Student: What is the target, and where does the binder sit on it?

Tutor: It is a head-to-tail adaptor from Asanoa. The site spans helices, nearby loops and a little strand surface, mixing aromatic side chains with many acidic ones. Every structure and binding verdict here comes from prediction, not measurement.

Student: The target sequence is: MNDATGSTPMHPDQHVPPTAPADELAATAVEILAEWNAEGLRPAERRAVNAIRVRVVSATVVEASGEDDFWPSELLTTAAEQHDLPGAPWRVSKTPTVYRFDAWPVAL

The starting design, an 85-residue minibinder, is: HEKFTEALFKAWLERILAAYPKVKKGEISEAALERFKKKVKRAMREKLNLTEEQKELIEEALEALDKGKDFSEELIERMEKIINQ

This is the structural model for those sequences.
Amino acid sequence: MNDATGSTPMHPDQHVPPTAPADELAATAVEILAEWNAEGLRPAERRAVNAIRVRVVSATVVEASGEDDFWPSELLTTAAEQHDLPGAPWRVSKTPTVYRFDAWPVAL
Amino acid sequence: HEKFTEALFKAWLERILAAYPKVKKGEISEAALERFKKKVKRAMREKLNLTEEQKELIEEALEALDKGKDFSEELIERMEKIINQ
């Protein structure tokens, strides 16, 4: 059972508890999307990348949805690699394309 | 542990199969393909406890992907059989 007031303090500075693993991974994924868009994508890549939506599903799970089978999972693996996470994304839906990644920190 | 490693192997095979149509159509840049291949190779080295047969399958698939050649029907069948077990 989550306490929404306990997870969003008004002053997030030094006394904010550690960000949940999914929040950190999702933030990284959003930064990677910005980097990819800055690189000068081919038209097909741009469409696929710009269709991706990232959301946090739970304390450890991030979801990436999109229009094709490659780019949402590539985003999640790229983000996971920056955190040295060992897992791989799994598909939860093909139509629409939805992948999830478990950012469980136990396997550093 | 063995079931976790097997699931990772299947997940990486599935990702290679997902990349293949886009590479064949020229819809993935060389830079993006290189980043993808680097991640697969790192996973093989650091995160997957693969048998030699499993390593050979991934290496065969990556080589075909890199050369832009059609995967043979035999290669696709081998990968799909493992993924769908």
């Amino acid at each position: 059972m989550n306490d929404a007031t306990g997870s969003t303090p008004m002053h997030p500075d030094q006394h904010v508890p550690p960000t949940a693993p999914a929040d950190e991974l999702a933030a990284t994924a959003v930064e990677i999307l910005a980097e990819w868009n800055a690189e000068g994508l081919r038209p097909a890549e741009r469409r696929a990348v710009n269709a991706i939506r990232v959301r946090v599903v739970s304390a450890t799970v991030v979801e990436a949805s999109g229009e094709d089978d490659f780019w949402p999972s590539e985003l999640l693996t790229t983000a996971a690699e920056q955190h040295d996470l060992p897992g791989a994304p799994w598909r939860v839906s093909k139509t629409p394309t939805v992948y999830r990644f478990d950012a469980w920190p136990v396997a550093l | 542990h063995e079931k976790f490693t097997e699931a990772l192997f299947k997940a990486w095979l599935e990702r290679i199969l997902a990349a293949y149509p886009k590479v064949k159509k020229g819809e993935i840049s060389e830079a993006a393909l290189e980043r993808f291949k680097k991640k697969v190779k790192r996973a093989m080295r650091e995160k997957l406890n693969l048998t030699e047969e499993q390593k050979e399958l991934i290496e065969e698939a990556l080589e075909a992907l890199d050369k832009g050649k059609d995967f043979s029907e035999e290669l696709i069948e081998r990968m799909e059989k493992i993924i769908n077990q």

I'll call the best design so far the template. Does F36R make it bind better?

Tutor: No, it is predicted to bind far worse. Phe36, in the binder's second helix, rests against target Phe70 and Glu74, and the mutant has no reliable docked position. Arginine might seem a good partner for Glu74, but this spot probably needs a nonpolar ring beside Phe70.

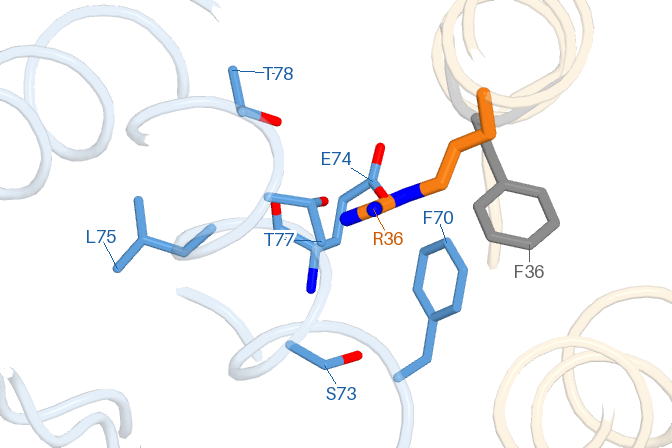
F36R is laid onto the template's pose near target Phe70 and Glu74, with the old side chain gray, the new one orange and target residues blue. The close-ups each come from a single predicted structure, whose polar contacts are dashed; the text follows the consensus of the predictions, so the two can differ.

Student: If K39T were the only difference from the template, would binding remain the same?

Tutor: No, predicted binding would fall sharply. Lys39, in the binder's second helix, forms a salt bridge with target Glu74, hydrogen-bonds to Thr78 and lies against Thr77 and Glu81. The mutant cannot be placed with confidence. Threonine is uncharged and likely too short to reach these partners.

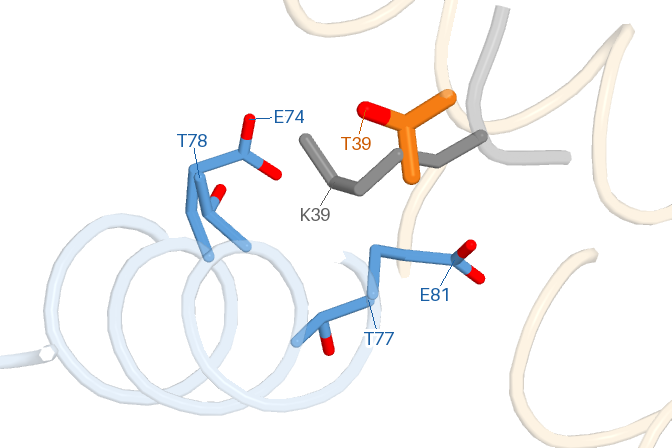
K39T is shown with target Glu74, Thr77, Thr78 and Glu81.

Student: Does K22H weaken binding?

Tutor: No, modelled binding looks unaffected. Lys22, in the binder's first helix, touches target Asp68 and Phe70 and forms a salt bridge with the aspartate. Histidine keeps the packing without the bridge, while binder Arg15 gains a hydrogen bond to target Ser73. The bridge may be dispensable, or its loss offset. The template keeps lysine.

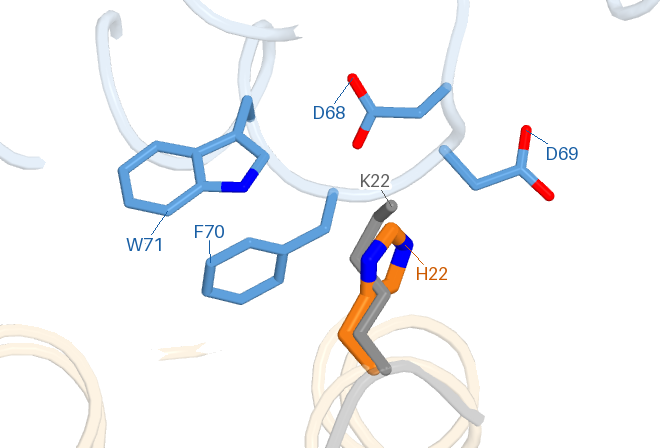
K22H is shown with target Asp68, Asp69, Phe70 and Trp71.

Student: Does K47G make this a better or a worse binder?

Tutor: Neither; it is predicted to stay comparable. Binder position 47 lies in a loop, where neither lysine nor glycine makes lasting contact with the target. The hydrogen bond from binder Arg15 to target Ser73 appears here too, without evident benefit, and the swap is not kept.

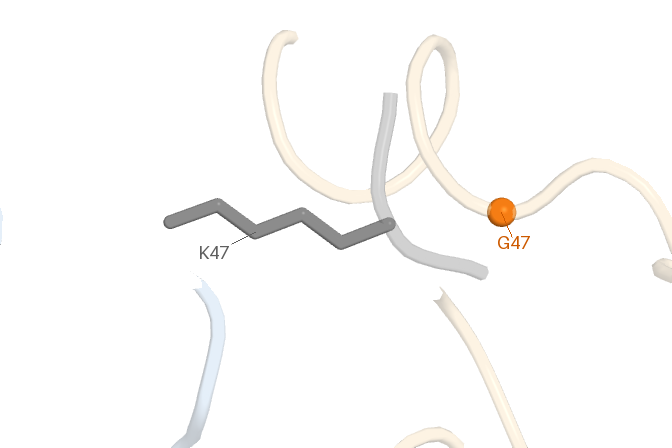
K47G is shown with the old binder laid onto the new pose and no target residue close enough to draw.

Student: Does E27N improve binding?

Tutor: No, computed binding stays about the same. Glu27, in the loop between the binder's first and second helices, leans on target Ala44, and asparagine does likewise. A contact with alanine presumably has little use for charge. Glu27 stays.

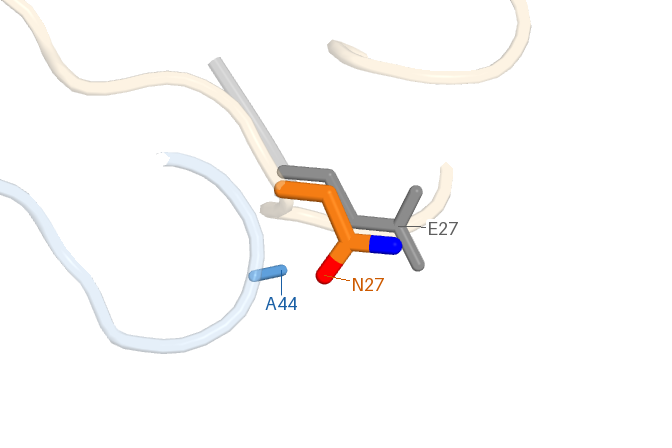
E27N is shown beside target Ala44.

Student: With A32Y as the only change, would binding hold steady?

Tutor: No, it would be expected to drop steeply. Ala32, in the binder's second helix, touches target Trp71, and with tyrosine no convincing complex emerges. The ring's bulk or its polar hydroxyl could be responsible, and this mutant alone cannot separate them.

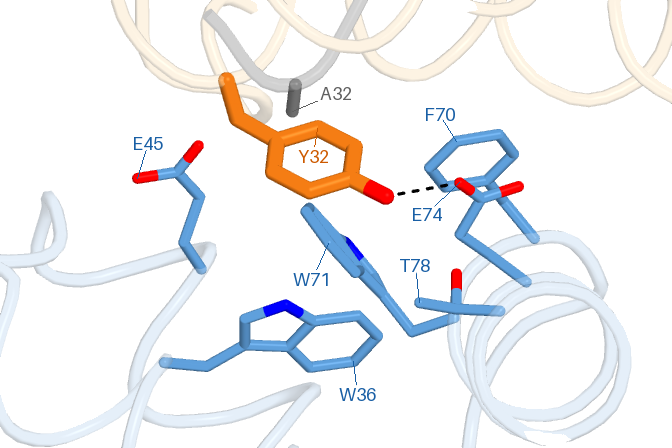
A32Y is shown with target Trp36, Glu45, Phe70 and Trp71.

Student: Does A32L weaken binding?

Tutor: No, it looks unaffected in the prediction. Leucine keeps alanine's contact with target Trp71 and also reaches Trp36. Elsewhere, binder Ala18 picks up target Phe70, and binder Ile28 picks up target Trp71. There seems to be room for a larger nonpolar group, though these extra contacts bring no clear gain, so the template is unchanged.

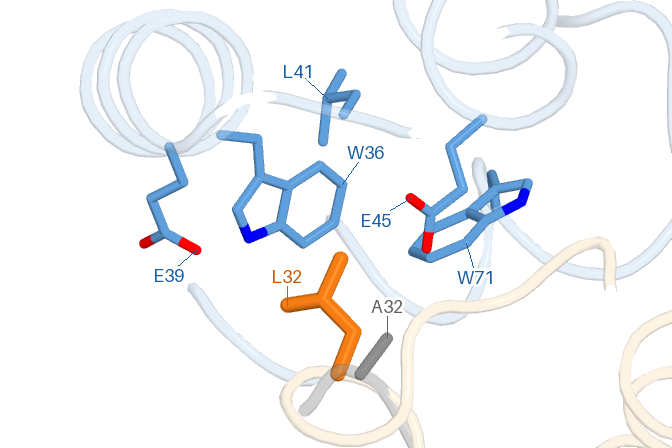
A32L is shown with target Trp36, Leu41, Glu45 and Trp71.

Student: Is the binder better or worse with A18M?

Tutor: Neither; predicted binding is comparable. Ala18, in the binder's first helix, sits against target Asp69, and methionine finds no additional partner. An aspartate probably offers little to a longer hydrophobic chain. Alanine is retained.

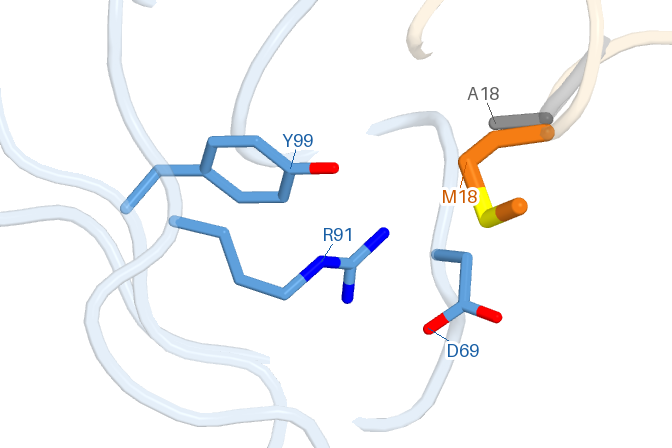
A18M is shown with target Asp69, Arg91 and Tyr99.

Student: Does R15W make it bind the target better?

Tutor: No, modelled binding is much worse. Arg15, in the binder's first helix, stretches along target Ser73, Thr77 and Pro89, and the mutant has no dependable binding position. A flexible, positive side chain plausibly suits this hydroxyl-bearing surface better than a broad, rigid indole does.

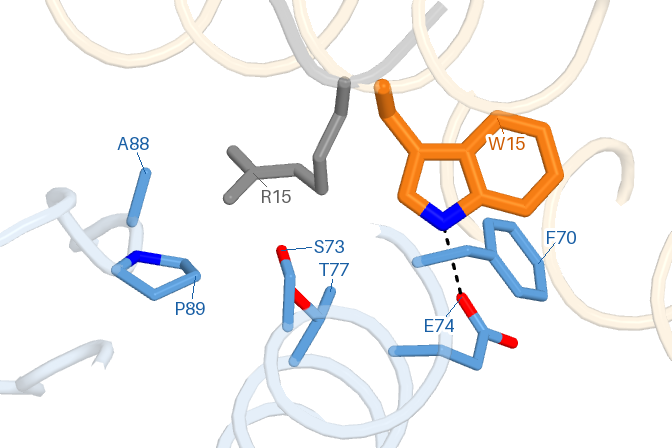
R15W is shown with target Ser73, Glu74, Thr77 and Pro89.

Student: If only A32F is changed, does binding remain the same?

Tutor: No, it is predicted to increase, and this mutant becomes the template. Where alanine meets only target Trp71, phenylalanine also reaches Trp36, Leu41 and Glu45. Its flat ring may fit against the tryptophans better than leucine does. Since tyrosine differs only by a hydroxyl, that group now looks like the cause of its poor result, perhaps through crowding or burial without a partner.

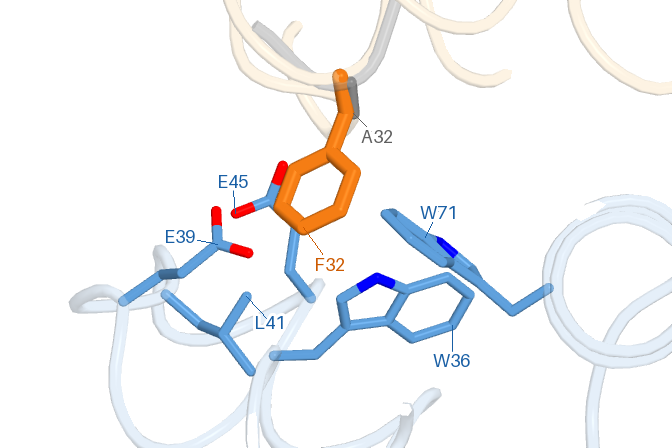
A32F is shown with target Trp36, Leu41, Glu45 and Trp71.

Student: Does R35M weaken binding?

Tutor: Yes, by a wide predicted margin. In the template, Arg35 of the binder's second helix forms a salt bridge with target Glu39, whereas methionine has no persistent contact with the target. Methionine is fairly long but neutral, which suggests that the charge pairing is what matters.

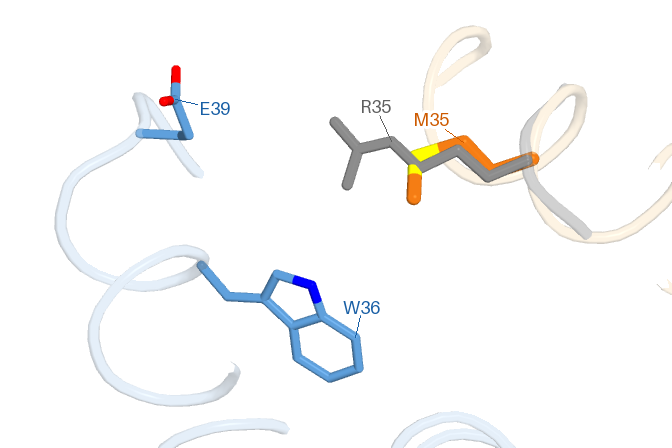
R35M is shown with target Trp36 and Glu39.

Student: Does I28S give a better or a worse binder?

Tutor: A far worse one, as computed. Ile28, in the binder's connecting loop, nestles against target Phe70, and with serine the binder's placement becomes uncertain. A small polar side chain probably cannot cover that aromatic surface as isoleucine does.

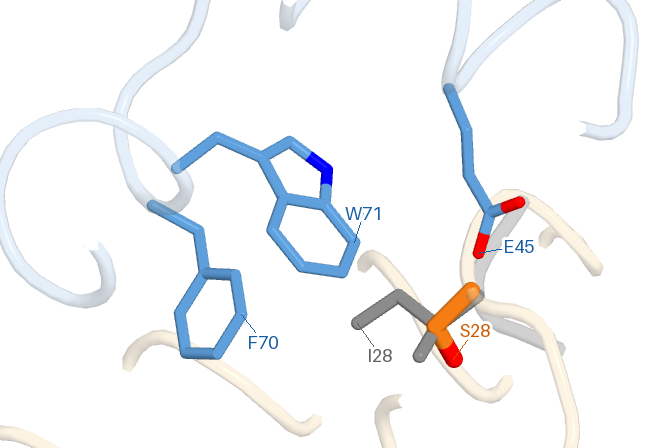
I28S is shown with target Glu45, Phe70 and Trp71.

Student: Does K39R make binding stronger?

Tutor: Yes, predicted binding goes up, and the swap joins A32F in the template. Arginine keeps lysine's salt bridge to target Glu74 and hydrogen bond to Thr78, and it adds a salt bridge to Glu81, though lysine's packing is lost. Its broad charged tip may span these acids, which threonine could not do.

Other contacts shift too. Binder Glu14 gains a hydrogen bond to target Tyr99, binder Arg15 settles against target Phe70 and Ser73, and binder Phe32 loses touch with target Leu41 and Glu45. The new bridge may therefore be only part of the explanation.

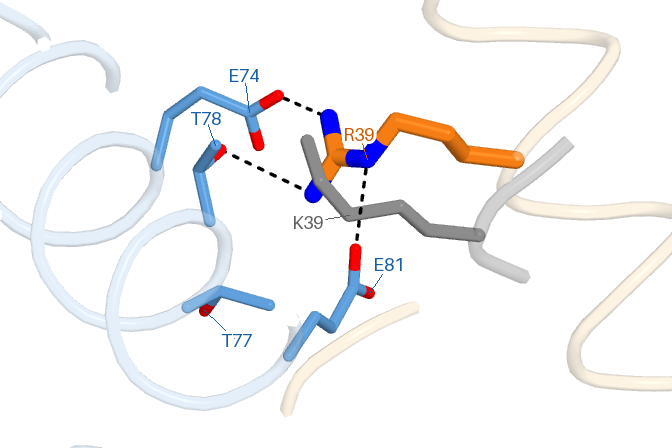
K39R is shown with target Glu74, Thr77, Thr78 and Glu81.

Student: If I28V were the sole difference from this template, would binding stay level?

Tutor: No, modelled binding would decrease greatly. Binder Ile28 lies against target Phe70, and the valine mutant yields no trustworthy arrangement of the complex. Valine is still nonpolar and branched, just a carbon shorter. Together with serine, it suggests that this position needs isoleucine's reach.

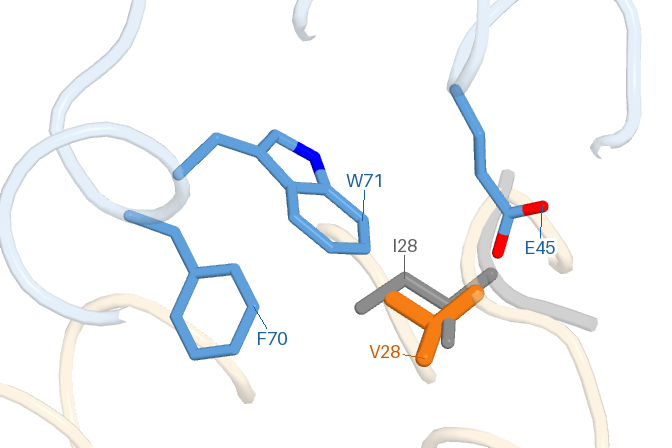
I28V is shown with target Glu45, Phe70 and Trp71.

Student: Does E14N weaken binding?

Tutor: Yes, the predicted loss is large. Glu14, in the binder's first helix, forms a salt bridge with target Arg91 and both touches and hydrogen-bonds to Tyr99, on the target's strands. The mutant does not dock convincingly. Asparagine is shorter and neutral, so it likely cannot hold this edge of the site.

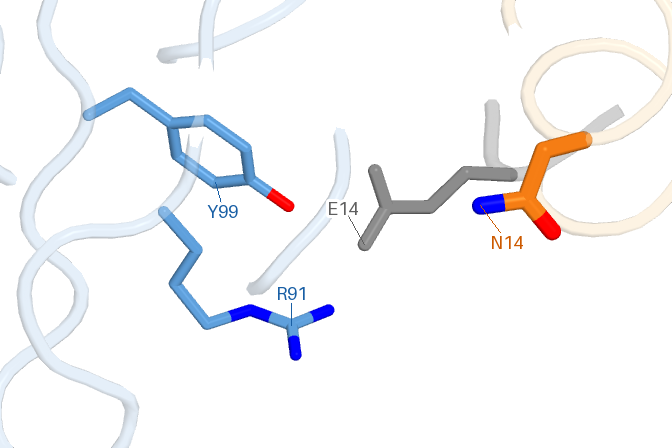
E14N is shown with target Arg91 and Tyr99.

Student: Does A19T turn this into a better or a worse binder?

Tutor: A much worse binder, by prediction. Ala19, in the binder's first helix, sits against target Phe70, and with threonine no reliable placement is found. The space may fit little more than a methyl group. Threonine also favors helices less, which could contribute.

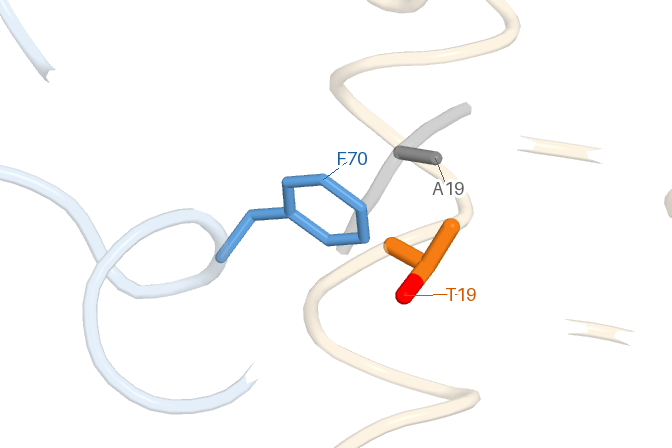
A19T is shown beside target Phe70.

Student: Does E27D help it bind?

Tutor: No, expected binding stays about the same. Aspartate keeps the binder loop's contact with target Ala44, while binder Ser29 loses a hydrogen bond to target Glu45 at no evident cost. As with asparagine, a shorter side chain seems acceptable, but the template keeps Glu27.

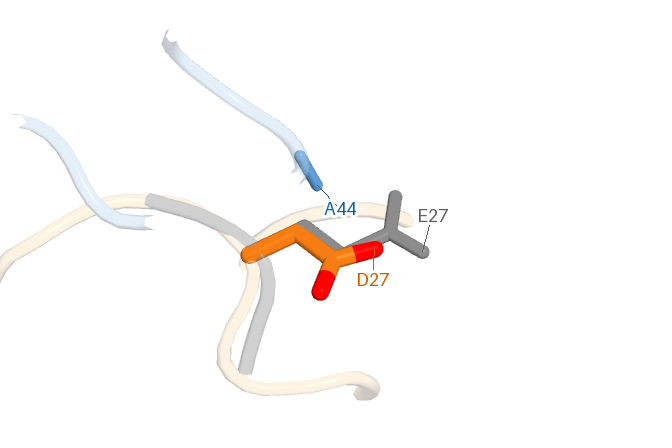
E27D is shown beside target Ala44.

Student: Would binding remain the same with F36Y alone?

Tutor: No, it is predicted to fall a long way. Tyrosine lies against target Phe70 and Glu74 just as binder Phe36 does, so the contacts do not explain the loss. Given the arginine result, one possibility is that this position tolerates added polarity or length poorly.

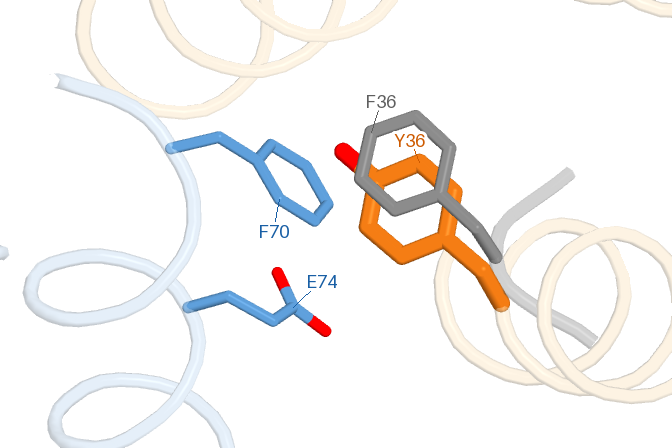
F36Y is shown with target Phe70 and Glu74.

Student: Does A11S weaken binding?

Tutor: No, it strengthens predicted binding, and the swap enters the template. Ala11, in the binder's first helix, only grazes target Ala88 and Pro89. Serine brushes those as well as Ser73 and Thr77. A small hydroxyl may suit these polar neighbors, but such faint contacts do not establish the reason.

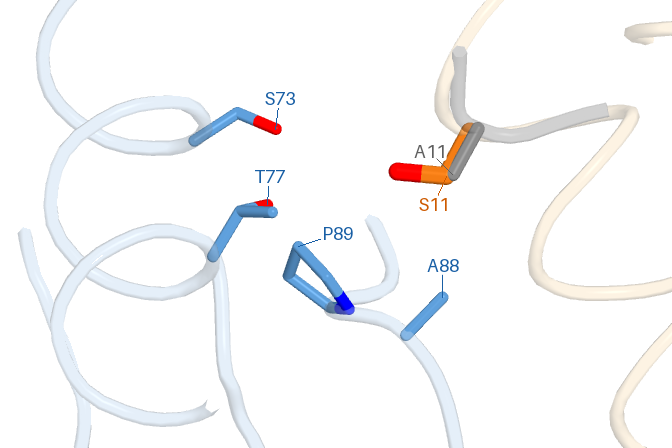
A11S is shown with target Ser73, Thr77, Ala88 and Pro89.

Student: Which design is best overall?

Tutor: The one carrying A11S+A32F+K39R, which is predicted to bind far better than the start and has a confidently modelled interface. Its sequence is: HEKFTEALFKSWLERILAAYPKVKKGEISEAFLERFKKRVKRAMREKLNLTEEQKELIEEALEALDKGKDFSEELIERMEKIINQ

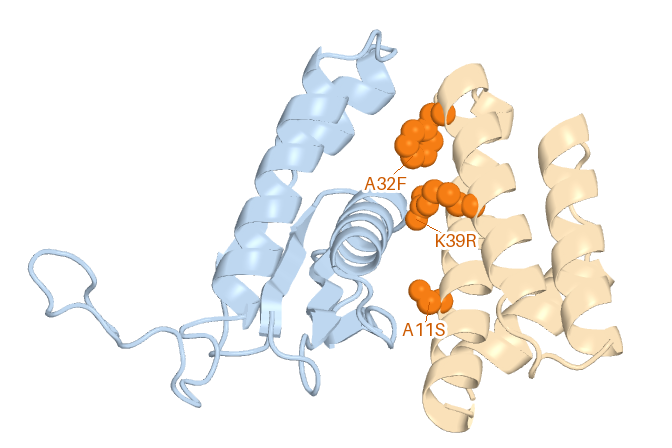
The whole final complex is shown with the target pale blue, the binder pale orange and the side chains that differ from the start as orange spheres.

Student: What does this target want from a binder?

Tutor: The predictions favor a closely fitted nonpolar center. Binder Ala19, Ile28 and Phe36 gather around target Phe70, while binder Phe32 meets that ring along with target Trp36 and Trp71. That means a small side chain at 19, isoleucine's length at 28, and plain phenyl rings at 32 and 36.

Around this center, they favor long side chains of complementary charge. Binder Arg39 pairs with target Glu74 and Glu81, binder Arg35 with target Glu39, and binder Glu14 with target Arg91. In the final design, binder Arg15 also pairs with target Glu74 and hydrogen-bonds to Ser73 and Thr77. Serine is preferred to alanine at binder position 11, while positions 18, 22, 27 and 47 accept the swaps tried without clear gain.

On the binder, the predictions argue against tyrosine at 32 or 36, arginine at 36, a shorter side chain at 28, threonine at 19, and the neutral replacements tried at 14, 15, 35 and 39. Near the target's aromatic patch, even one added hydroxyl or one missing carbon can carry a large predicted cost.